The target is a DUF6907 domain-containing protein from Nocardia.

Target sequence: MNQPVVHACPAFCVHHENINDDADKPATLSHQGHENTVEFRYHRPLSLRLERFDVPGKEPEYSIFLYPDSGLVQLTLEEARQLNAEMTGRIEQADADRRS

Starting nanobody, numbered sequentially along the chain: DVQLVESGGGSVQAGGSLRLSCAASGRTIDSLALAWFRQAPGKEREFVVAIYQRFDATSYADSVKGRFTISVDNAKDTVYLQMNSLKPEDTAVYYCAAGGPEGKHELRAAYWGLGTQVTVSS

In silico complex, binder last:
């Protein structure tokens, strides 16, 4: 049974589990957010999900998982910020071009 | 950019043991979650075991706990699955995976091997 210690699951959590089966060690909890889907015109959808890992003796770690048609891409929050900035920049370039 | 090649499969009688190996190339695997999955004919692929190296955590499917052991030799970039007390229901193609999964119920991973056959006769 996965149990948040006296600390609540994060607000985004819809599922959590203990991913460490060693009963003699503290739990390592995985907290999963909603899996949201982005639809594309020409490709199968991309899904994505935020996760937080509560690791004994460490600060929580976060990942954003991207699920393309096959495989996955795991991003740190910093990598996700970088990807977002690159995408935003390209959208702004296109918007500026359309206005001219 | 990670290639995974499984070996060590074969045929064994119930109660026997096998040790599977998964050699990784392309980049080091010392920070990746590493896992074994299996798929029997006509069944969905199922989780067997994962080691989450960054978390010093290991998680086994209930059906193999106590019988199977995952280990990693990071100097050789090789993942092992020691399978003891084998049963006919362990018969499957075994796949090595890296990068994810993020829980016992997640079947997606970033990199997959081509699989190695394990057959357990009664």
């Amino acid at each position: 049974m996965n149990q948040p210690v006296v600390h609540a699951c994060p607000a985004f959590c819809v599922h959590h589990e203990n991913i460490n089966d060693d009963a003699d060690k503290p739990a390592t909890l995985s907290h999963q957010g909603h899996e949201n889907t982005v639809e594309f015109r020409y490709h199968r959808p991309l899904s994505l999900r935020l996760e937080r890992f509560d690791v004994p003796g460490k600060e929580p770690e976060y990942s954003i998982f991207l699920y393309p048609d096959s495989g996955l891409v795991q991003l740190t929050l910093e990598e996700a910020r970088q990807l977002n900035a690159e995408m935003t920049g390209r959208i702004e370039q296109a918007d500026a071009d359309r206005r001219s | 950019d990670v290639q995974l090649v499984e070996s060590g499969g074969g045929s064994v009688q119930a109660g026997g043991s096998l040790r599977l190996s998964c050699a990784a190339s392309g980049r080091t695997i010392d920070s990746l979650a590493l896992a074994w999955f299996r798929q029997a004919p006509g069944k969905e692929r199922e989780f067997v075991v994962a080691i989450y190296q960054r978390f010093d955590a290991t998680s086994y499917a209930d059906s193999v706990k106590g019988r199977f052991t995952i280990s990693v030799d990071n100097a050789k970039d090789t993942v092992y699955l020691q399978m003891n007390s084998l049963k006919p229901e362990d018969t499957a193609v075994y796949y090595c995976a890296a990068g994810g999964p993020e829980g016992k119920h997640e079947l997606r991973a970033a990199y997959w091997g081509l699989g190695t056959q394990v057959t357990v006769s009664s």

All structures and outcomes here come from computation, and none has been measured in an experiment.

## Candidate 1

What does R108L, in the binder's CDR3, do? It makes the nanobody far less likely to bind, by the model. Arg108 forms a salt bridge with target Glu35 and lies against target Tyr67, while the leucine version cannot be placed reliably. These contacts seem to outweigh any repulsion from the target's nearby Arg49.

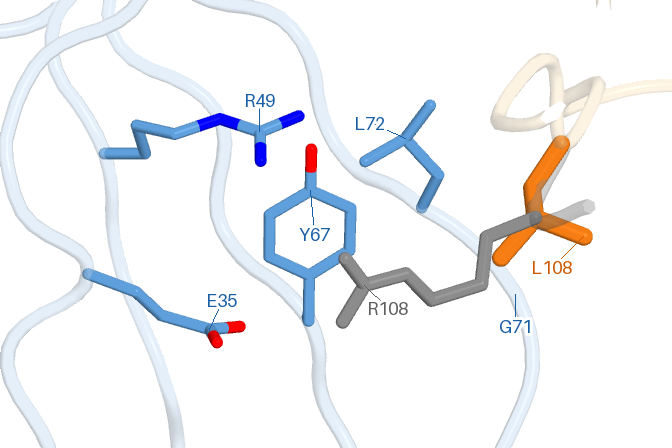
R108L beside target Glu35, Arg49 and Tyr67, with the old side chain gray, the new one orange and target residues blue. The close-ups each come from a single predicted structure, whose polar contacts are dashed; the text counts only contacts that most of the models share.

## Candidate 2

How does F55I in CDR2 fare? Predicted affinity decreases. Phe55 spans target Ile19, Thr28, Phe53 and Val55, whereas isoleucine reaches only Phe53 and Val55. Both side chains are hydrophobic, so the ring's greater reach probably makes the difference.

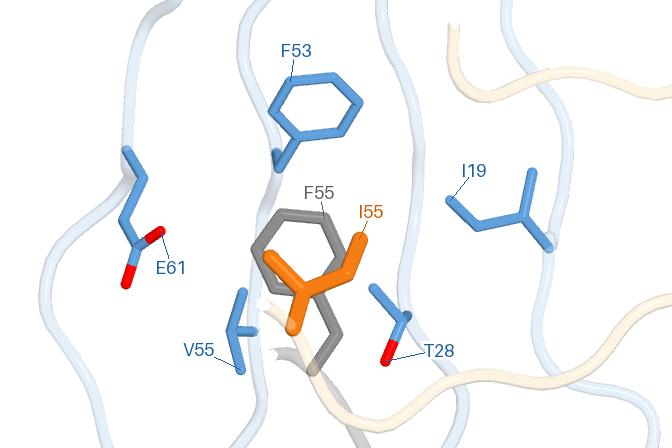
F55I with target Ile19, Thr28, Phe53 and Val55.

## Candidate 3

What follows from A109N in CDR3? The modelled interface deteriorates. Ala109 only grazes target Gly71 and Leu72, while asparagine meets Tyr67 and hydrogen-bonds to the target backbone at Pro68 and Gly71.

Contacts also shift elsewhere. Binder Arg27 and Leu32 reach target Leu72, and binder Phe55 trades its packing against target Thr28 for a backbone hydrogen bond. Both Phe55 and binder Ser59 leave target Ile19, and the lost packing may cost more than the new bonds return.

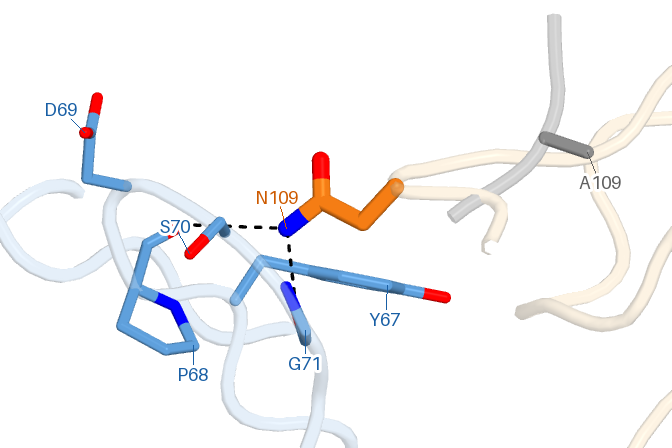
A109N near target Tyr67, Pro68 and Gly71, with the old binder laid onto the new pose.

## Candidate 4

What happens with two leucines in CDR3, G99L/E106L? The predicted effect is strongly negative, and no dependable binding arrangement emerges. In the baseline, Gly99 just brushes target Leu72 and Glu106 forms a salt bridge with target Arg49. Losing that charge pair could be responsible, as could adding bulk in place of a flexible glycine.

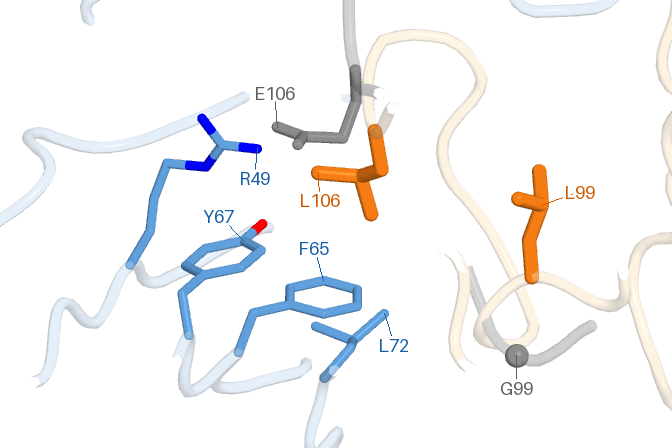
G99L/E106L with target Arg49, Phe65, Tyr67 and Leu72.

## Candidate 5

How does Y52V/R108S, which shortens side chains in CDR2 and CDR3, compare? Predicted affinity decreases sharply. Tyr52 rests on target Ile19 and Arg108 engages target Glu35 and Tyr67, but the candidate's own contacts are too uncertain to read. The result agrees with R108L, although either change could contribute.

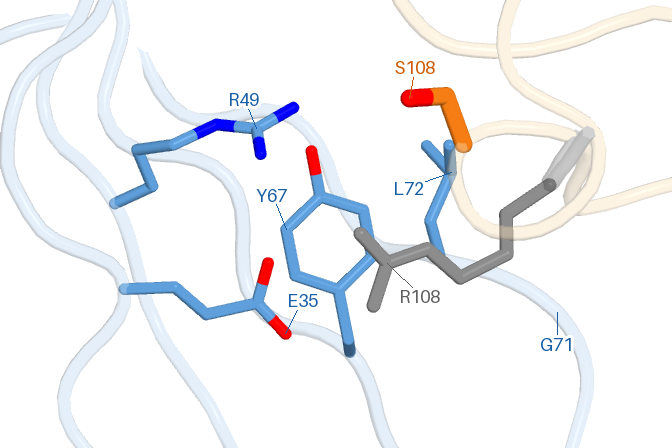
R108S near target Glu35, Arg49 and Tyr67, with the variant laid onto the earlier design's pose.

## Candidate 6

What about larger side chains in both loops, Y52W/G100Y? The modelled interface deteriorates severely, leaving no trustworthy placement. Tyr52 contacts target Ile19, and Gly100 lies just within reach of target Leu72 and Gln74. The added bulk may crowd the site or reshape CDR3, but the two changes cannot be separated.

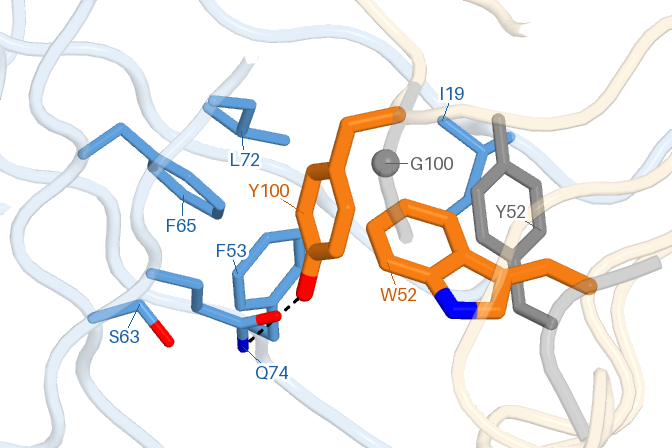
Y52W/G100Y with target Ile19, Phe53, Leu72 and Gln74.

## Candidate 7

What is the effect of R54N/T58S in CDR2? By the model, this candidate is much less likely to bind, and its position on the target is unresolved. Arg54 forms a salt bridge with target Glu61, while Thr58 hydrogen-bonds through its backbone to target Asn20 and Asp21. Serine could offer the same backbone bonds, so the lost charge is the likelier cause, though it is not tested alone.

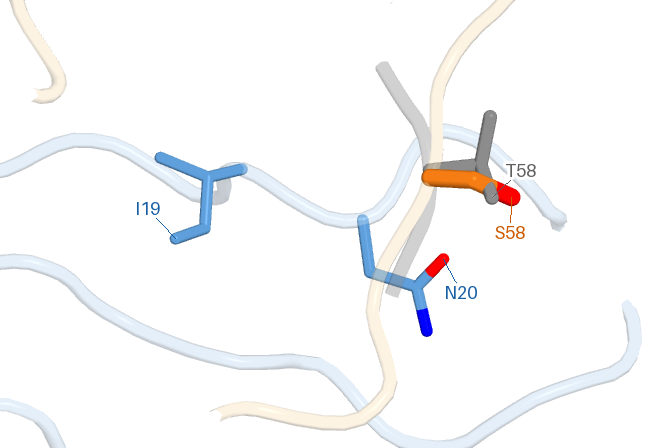
T58S beside target Ile19 and Asn20.

## Candidate 8

Where does G100R/A110G in CDR3 lead? Predicted affinity decreases greatly, with no convincing complex. Gly100 has only glancing contact with target Leu72 and Gln74, and Ala110 sits against that same leucine. Arginine may be hard to accommodate, while the new glycine removes a small hydrophobic contact and may loosen the loop.

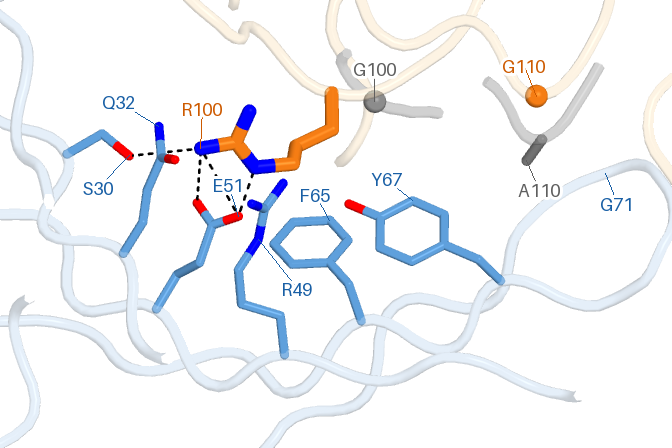
G100R/A110G with target Arg49, Glu51, Phe65 and Tyr67.

## Candidate 9

How does the CDR2 pair F55W/S59K perform? The predicted effect is negative. Trp55 keeps phenylalanine's partners and adds a hydrogen bond to target Glu61. Lys59 retains serine's contact with target Ile19, bonds to the backbone of target Asn18 and forms a salt bridge with target Asp21, while binder Lys104 loses its own bridge to that residue. The contacts do not clearly explain the decline.

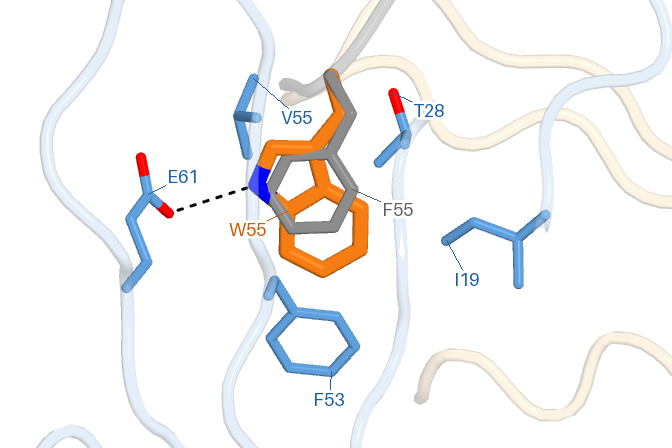
F55W with target Ile19, Thr28, Phe53, Val55 and Glu61.

## Candidate 10

What does Y52L in CDR2 do on its own? The modelled interface deteriorates drastically. Tyr52 lies against target Ile19, and with leucine the binder finds no reliable seat. This isolates position 52 as sensitive and suggests that hydrophobicity alone is not enough there.

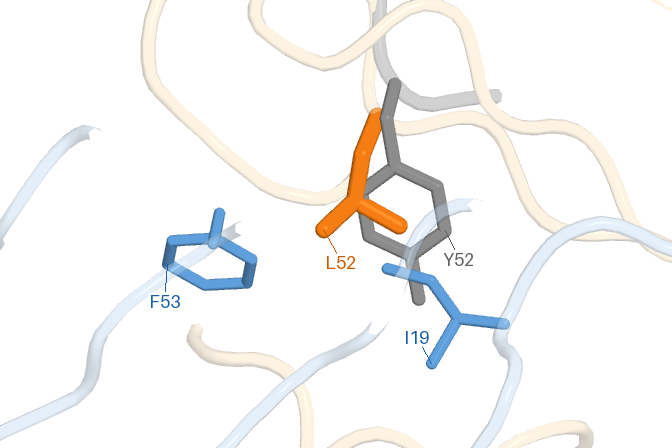
Y52L beside target Ile19 and Phe53.

## Candidate 11

What if CDR2 takes two positive charges, Y52R/S59K? Predicted affinity is about unchanged, and the starting design remains the baseline. Arg52 gives up tyrosine's contact with target Ile19 and only skims target Phe53 and Gln74, while binder Ala57 moves into contact with Ile19. Lys59 again bonds to target Asn18 and takes over the Asp21 salt bridge from binder Lys104.

A ring at position 52 is therefore dispensable in this combination, perhaps because the neighboring contacts compensate.

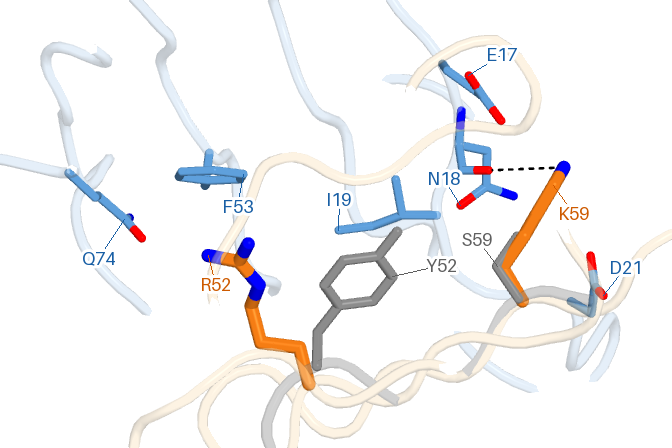
Y52R/S59K with target Asn18, Ile19, Asp21, Phe53 and Gln74.

## Candidate 12

What comes of E102Y in CDR3? The modelled interface improves, and this candidate becomes the baseline. Glu102 forms a salt bridge with target Arg49 and a hydrogen bond with target Tyr67, but it also sits near the target's like-charged Glu51 and against its Phe53 and Phe65.

Tyrosine gives up those polar bonds, keeps both phenylalanine contacts, and touches and hydrogen-bonds to target Gln74. Binder Phe55 also gains contact with target Glu61. A neutral ring probably suits this aromatic patch better than a carboxylate held next to another acid.

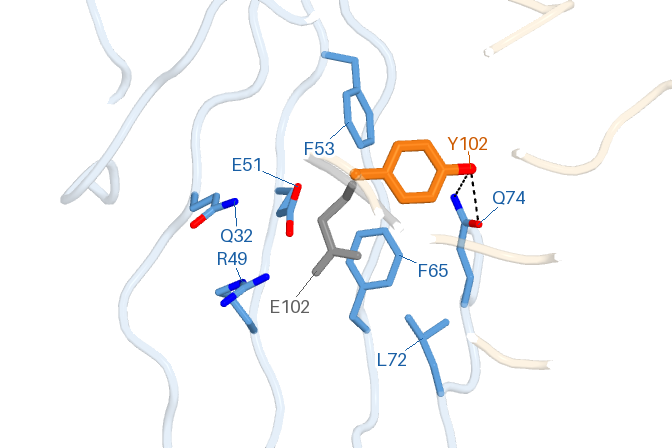
E102Y with target Arg49, Glu51, Phe53, Phe65 and Gln74.

## Candidate 13

How does the new baseline respond to Y52L/Y102G, in CDR2 and CDR3? The predicted effect is heavily negative, and the complex cannot be modelled with confidence. The pair removes the ring against target Ile19 and the ring against target Phe53, Phe65 and Gln74. Y52L is already very damaging alone in the starting design, so glycine's share is unknown.

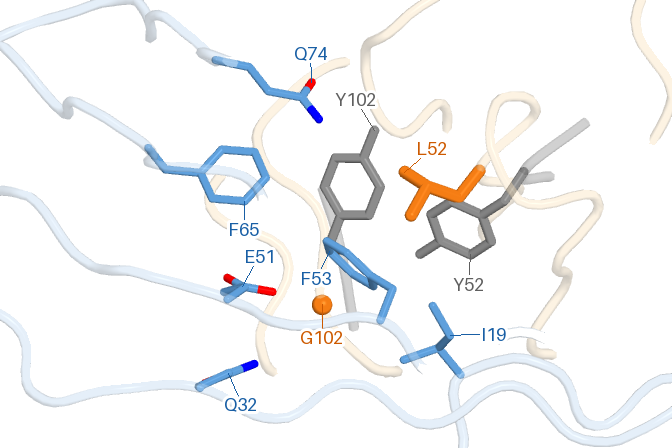
Y52L/Y102G with target Ile19, Phe53, Phe65 and Gln74.

## Candidate 14

Does K104R in CDR3 make a difference? By the model, the candidate is about as likely to bind as the baseline, so lysine stays. Both residues make a backbone hydrogen bond to target Glu17 and a salt bridge with target Asp21. Arginine adds a bridge to Glu17 and a bond to the backbone of target Asn18, which may do little more than replace interactions with water.

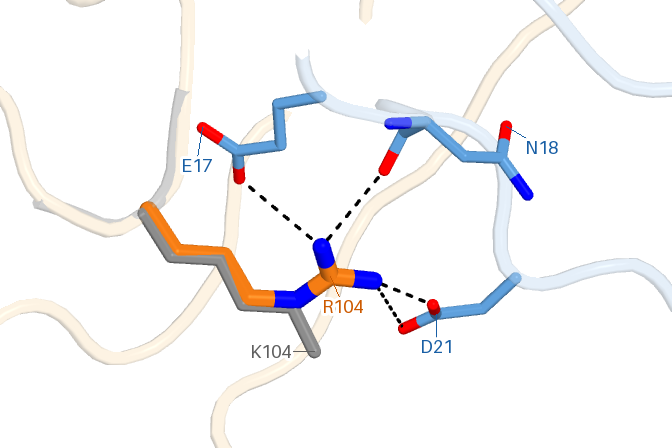
K104R with target Glu17, Asn18 and Asp21.

## Candidate 15

What does T58L bring to CDR2? The predicted effect is roughly neutral, and the change is not kept. Leucine preserves threonine's hydrogen bonds to target Asn20 and Asp21, and binder Ser59 gains one to Asp21. Position 58 makes these bonds through its backbone, which probably explains the tolerance.

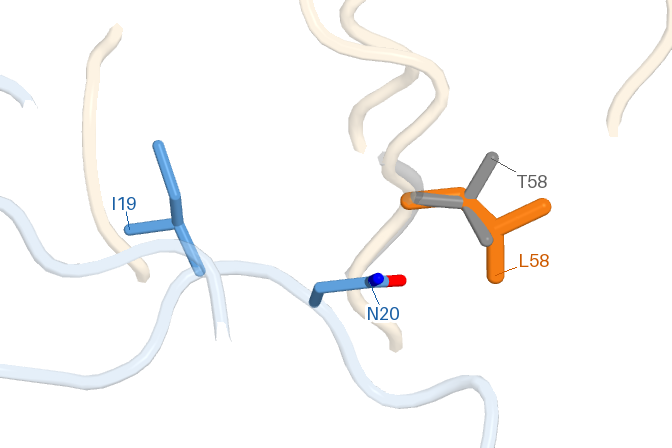
T58L beside target Ile19 and Asn20.

## Candidate 16

How does Y102K, a positive charge in CDR3, fare? Predicted affinity decreases steeply, with no credible placement for the binder. Lysine might seem a natural partner for target Glu51, but it replaces the ring that meets target Phe53, Phe65 and Gln74. A flexible, charged chain appears to be a poor substitute on this surface.

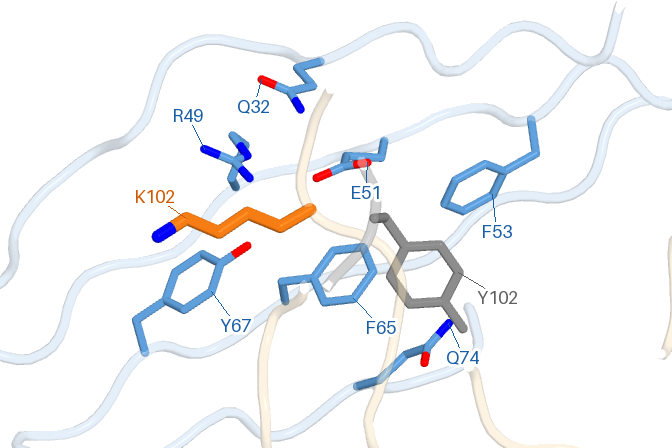
Y102K near target Glu51, Phe53, Phe65 and Gln74, with the variant laid onto the earlier design's pose.

## Candidate 17

What results from G99A/Y102N in CDR3? The modelled interface deteriorates greatly. Ala99, like glycine, hardly reaches target Leu72. Asn102 hydrogen-bonds to target Glu51 and Tyr67 and still meets Phe65, but loses tyrosine's contacts with Phe53 and Gln74. Binder Arg54 also loses a backbone hydrogen bond to target Lys58, and binder Phe55 leaves target Glu61.

New polar bonds apparently do not make up for the ring, although G99A may share the blame.

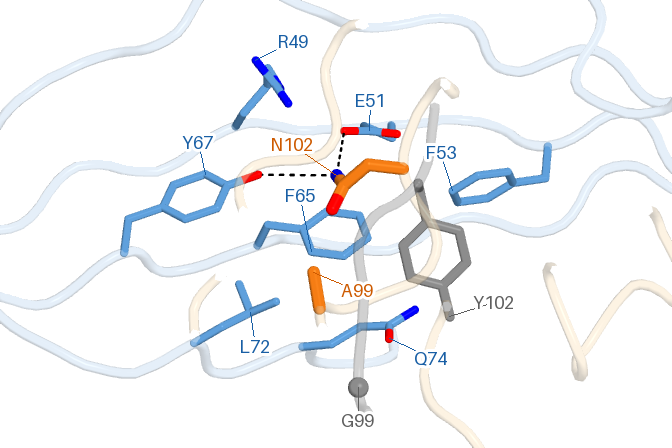
G99A/Y102N with target Glu51, Phe53, Phe65, Tyr67 and Leu72.

## Candidate 18

How does T58Y/S59V in CDR2 compare? Predicted affinity increases, and both changes join the baseline. Tyr58 keeps threonine's backbone bonds to target Asn20 and Asp21 and now lies against Asp21 and Asp22. Val59 holds serine's contact with target Ile19 and also reaches Asp21.

Elsewhere, binder His105 gains a hydrogen bond to target Glu17. Binder Lys104 loses its salt bridge to Asp21, and the contact that framework Lys65 makes with Asp21 becomes a salt bridge. Fuller coverage of this target loop plausibly explains the gain, but neither change can be credited alone.

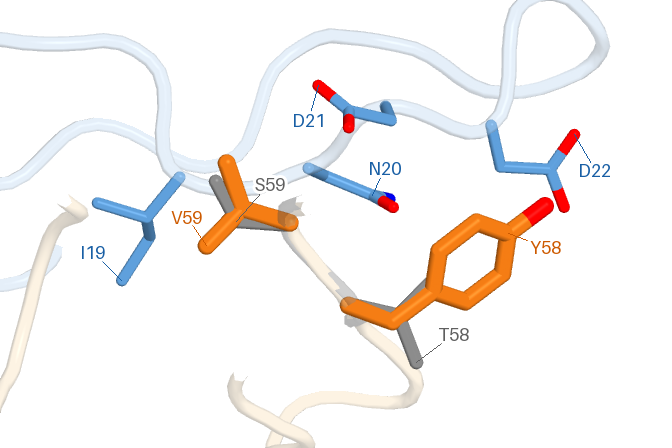
T58Y/S59V with target Ile19, Asn20, Asp21 and Asp22.

## The resulting design

The best design overall carries T58Y/S59V/E102Y. By the model, it is far more likely to bind than the starting nanobody, and its interface is predicted with moderate confidence.

Its sequence: DVQLVESGGGSVQAGGSLRLSCAASGRTIDSLALAWFRQAPGKEREFVVAIYQRFDAYVYADSVKGRFTISVDNAKDTVYLQMNSLKPEDTAVYYCAAGGPYGKHELRAAYWGLGTQVTVSS

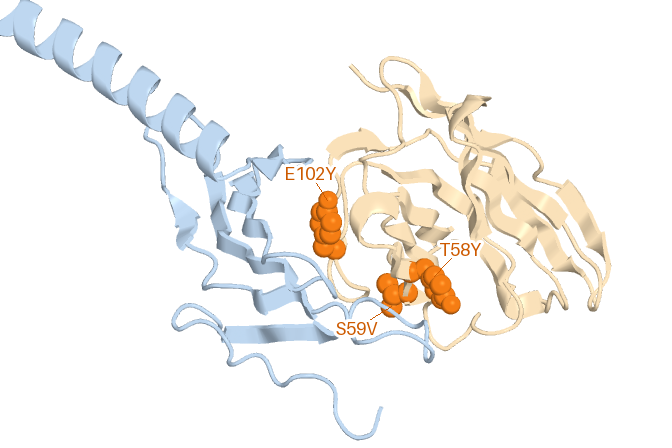
The whole final complex, with the target pale blue, the binder pale orange and the side chains of T58Y/S59V/E102Y as orange spheres.

## What this target wants

In CDR3, the predictions favor tyrosine at binder position 102, where it can cover target Phe53 and Phe65 and hydrogen-bond to Gln74. They also favor keeping Arg108 opposite target Glu35. Binder Glu106 and, in CDR2, Arg54 seem worth keeping for their salt bridges to target Arg49 and Glu61, respectively, although that evidence comes only from paired changes.

In CDR2, the predictions favor phenylalanine at 55, spanning target Ile19, Thr28, Phe53 and Val55. Tyrosine at 58 together with valine at 59 suits the target loop from Ile19 to Asp22, adding packing while preserving the backbone hydrogen bonds. Tyrosine is the safest choice at 52, though arginine is tolerated alongside S59K.

The predictions argue against leucine at binder position 52 or 108, isoleucine at 55, lysine at 102 and asparagine at 109. Every candidate that replaces Gly99 or Gly100 also fares much worse, though always with a second change. Extra hydrogen bonds and salt bridges are a poor guide by themselves, and are best avoided when they cost packing against target Ile19 or Phe53.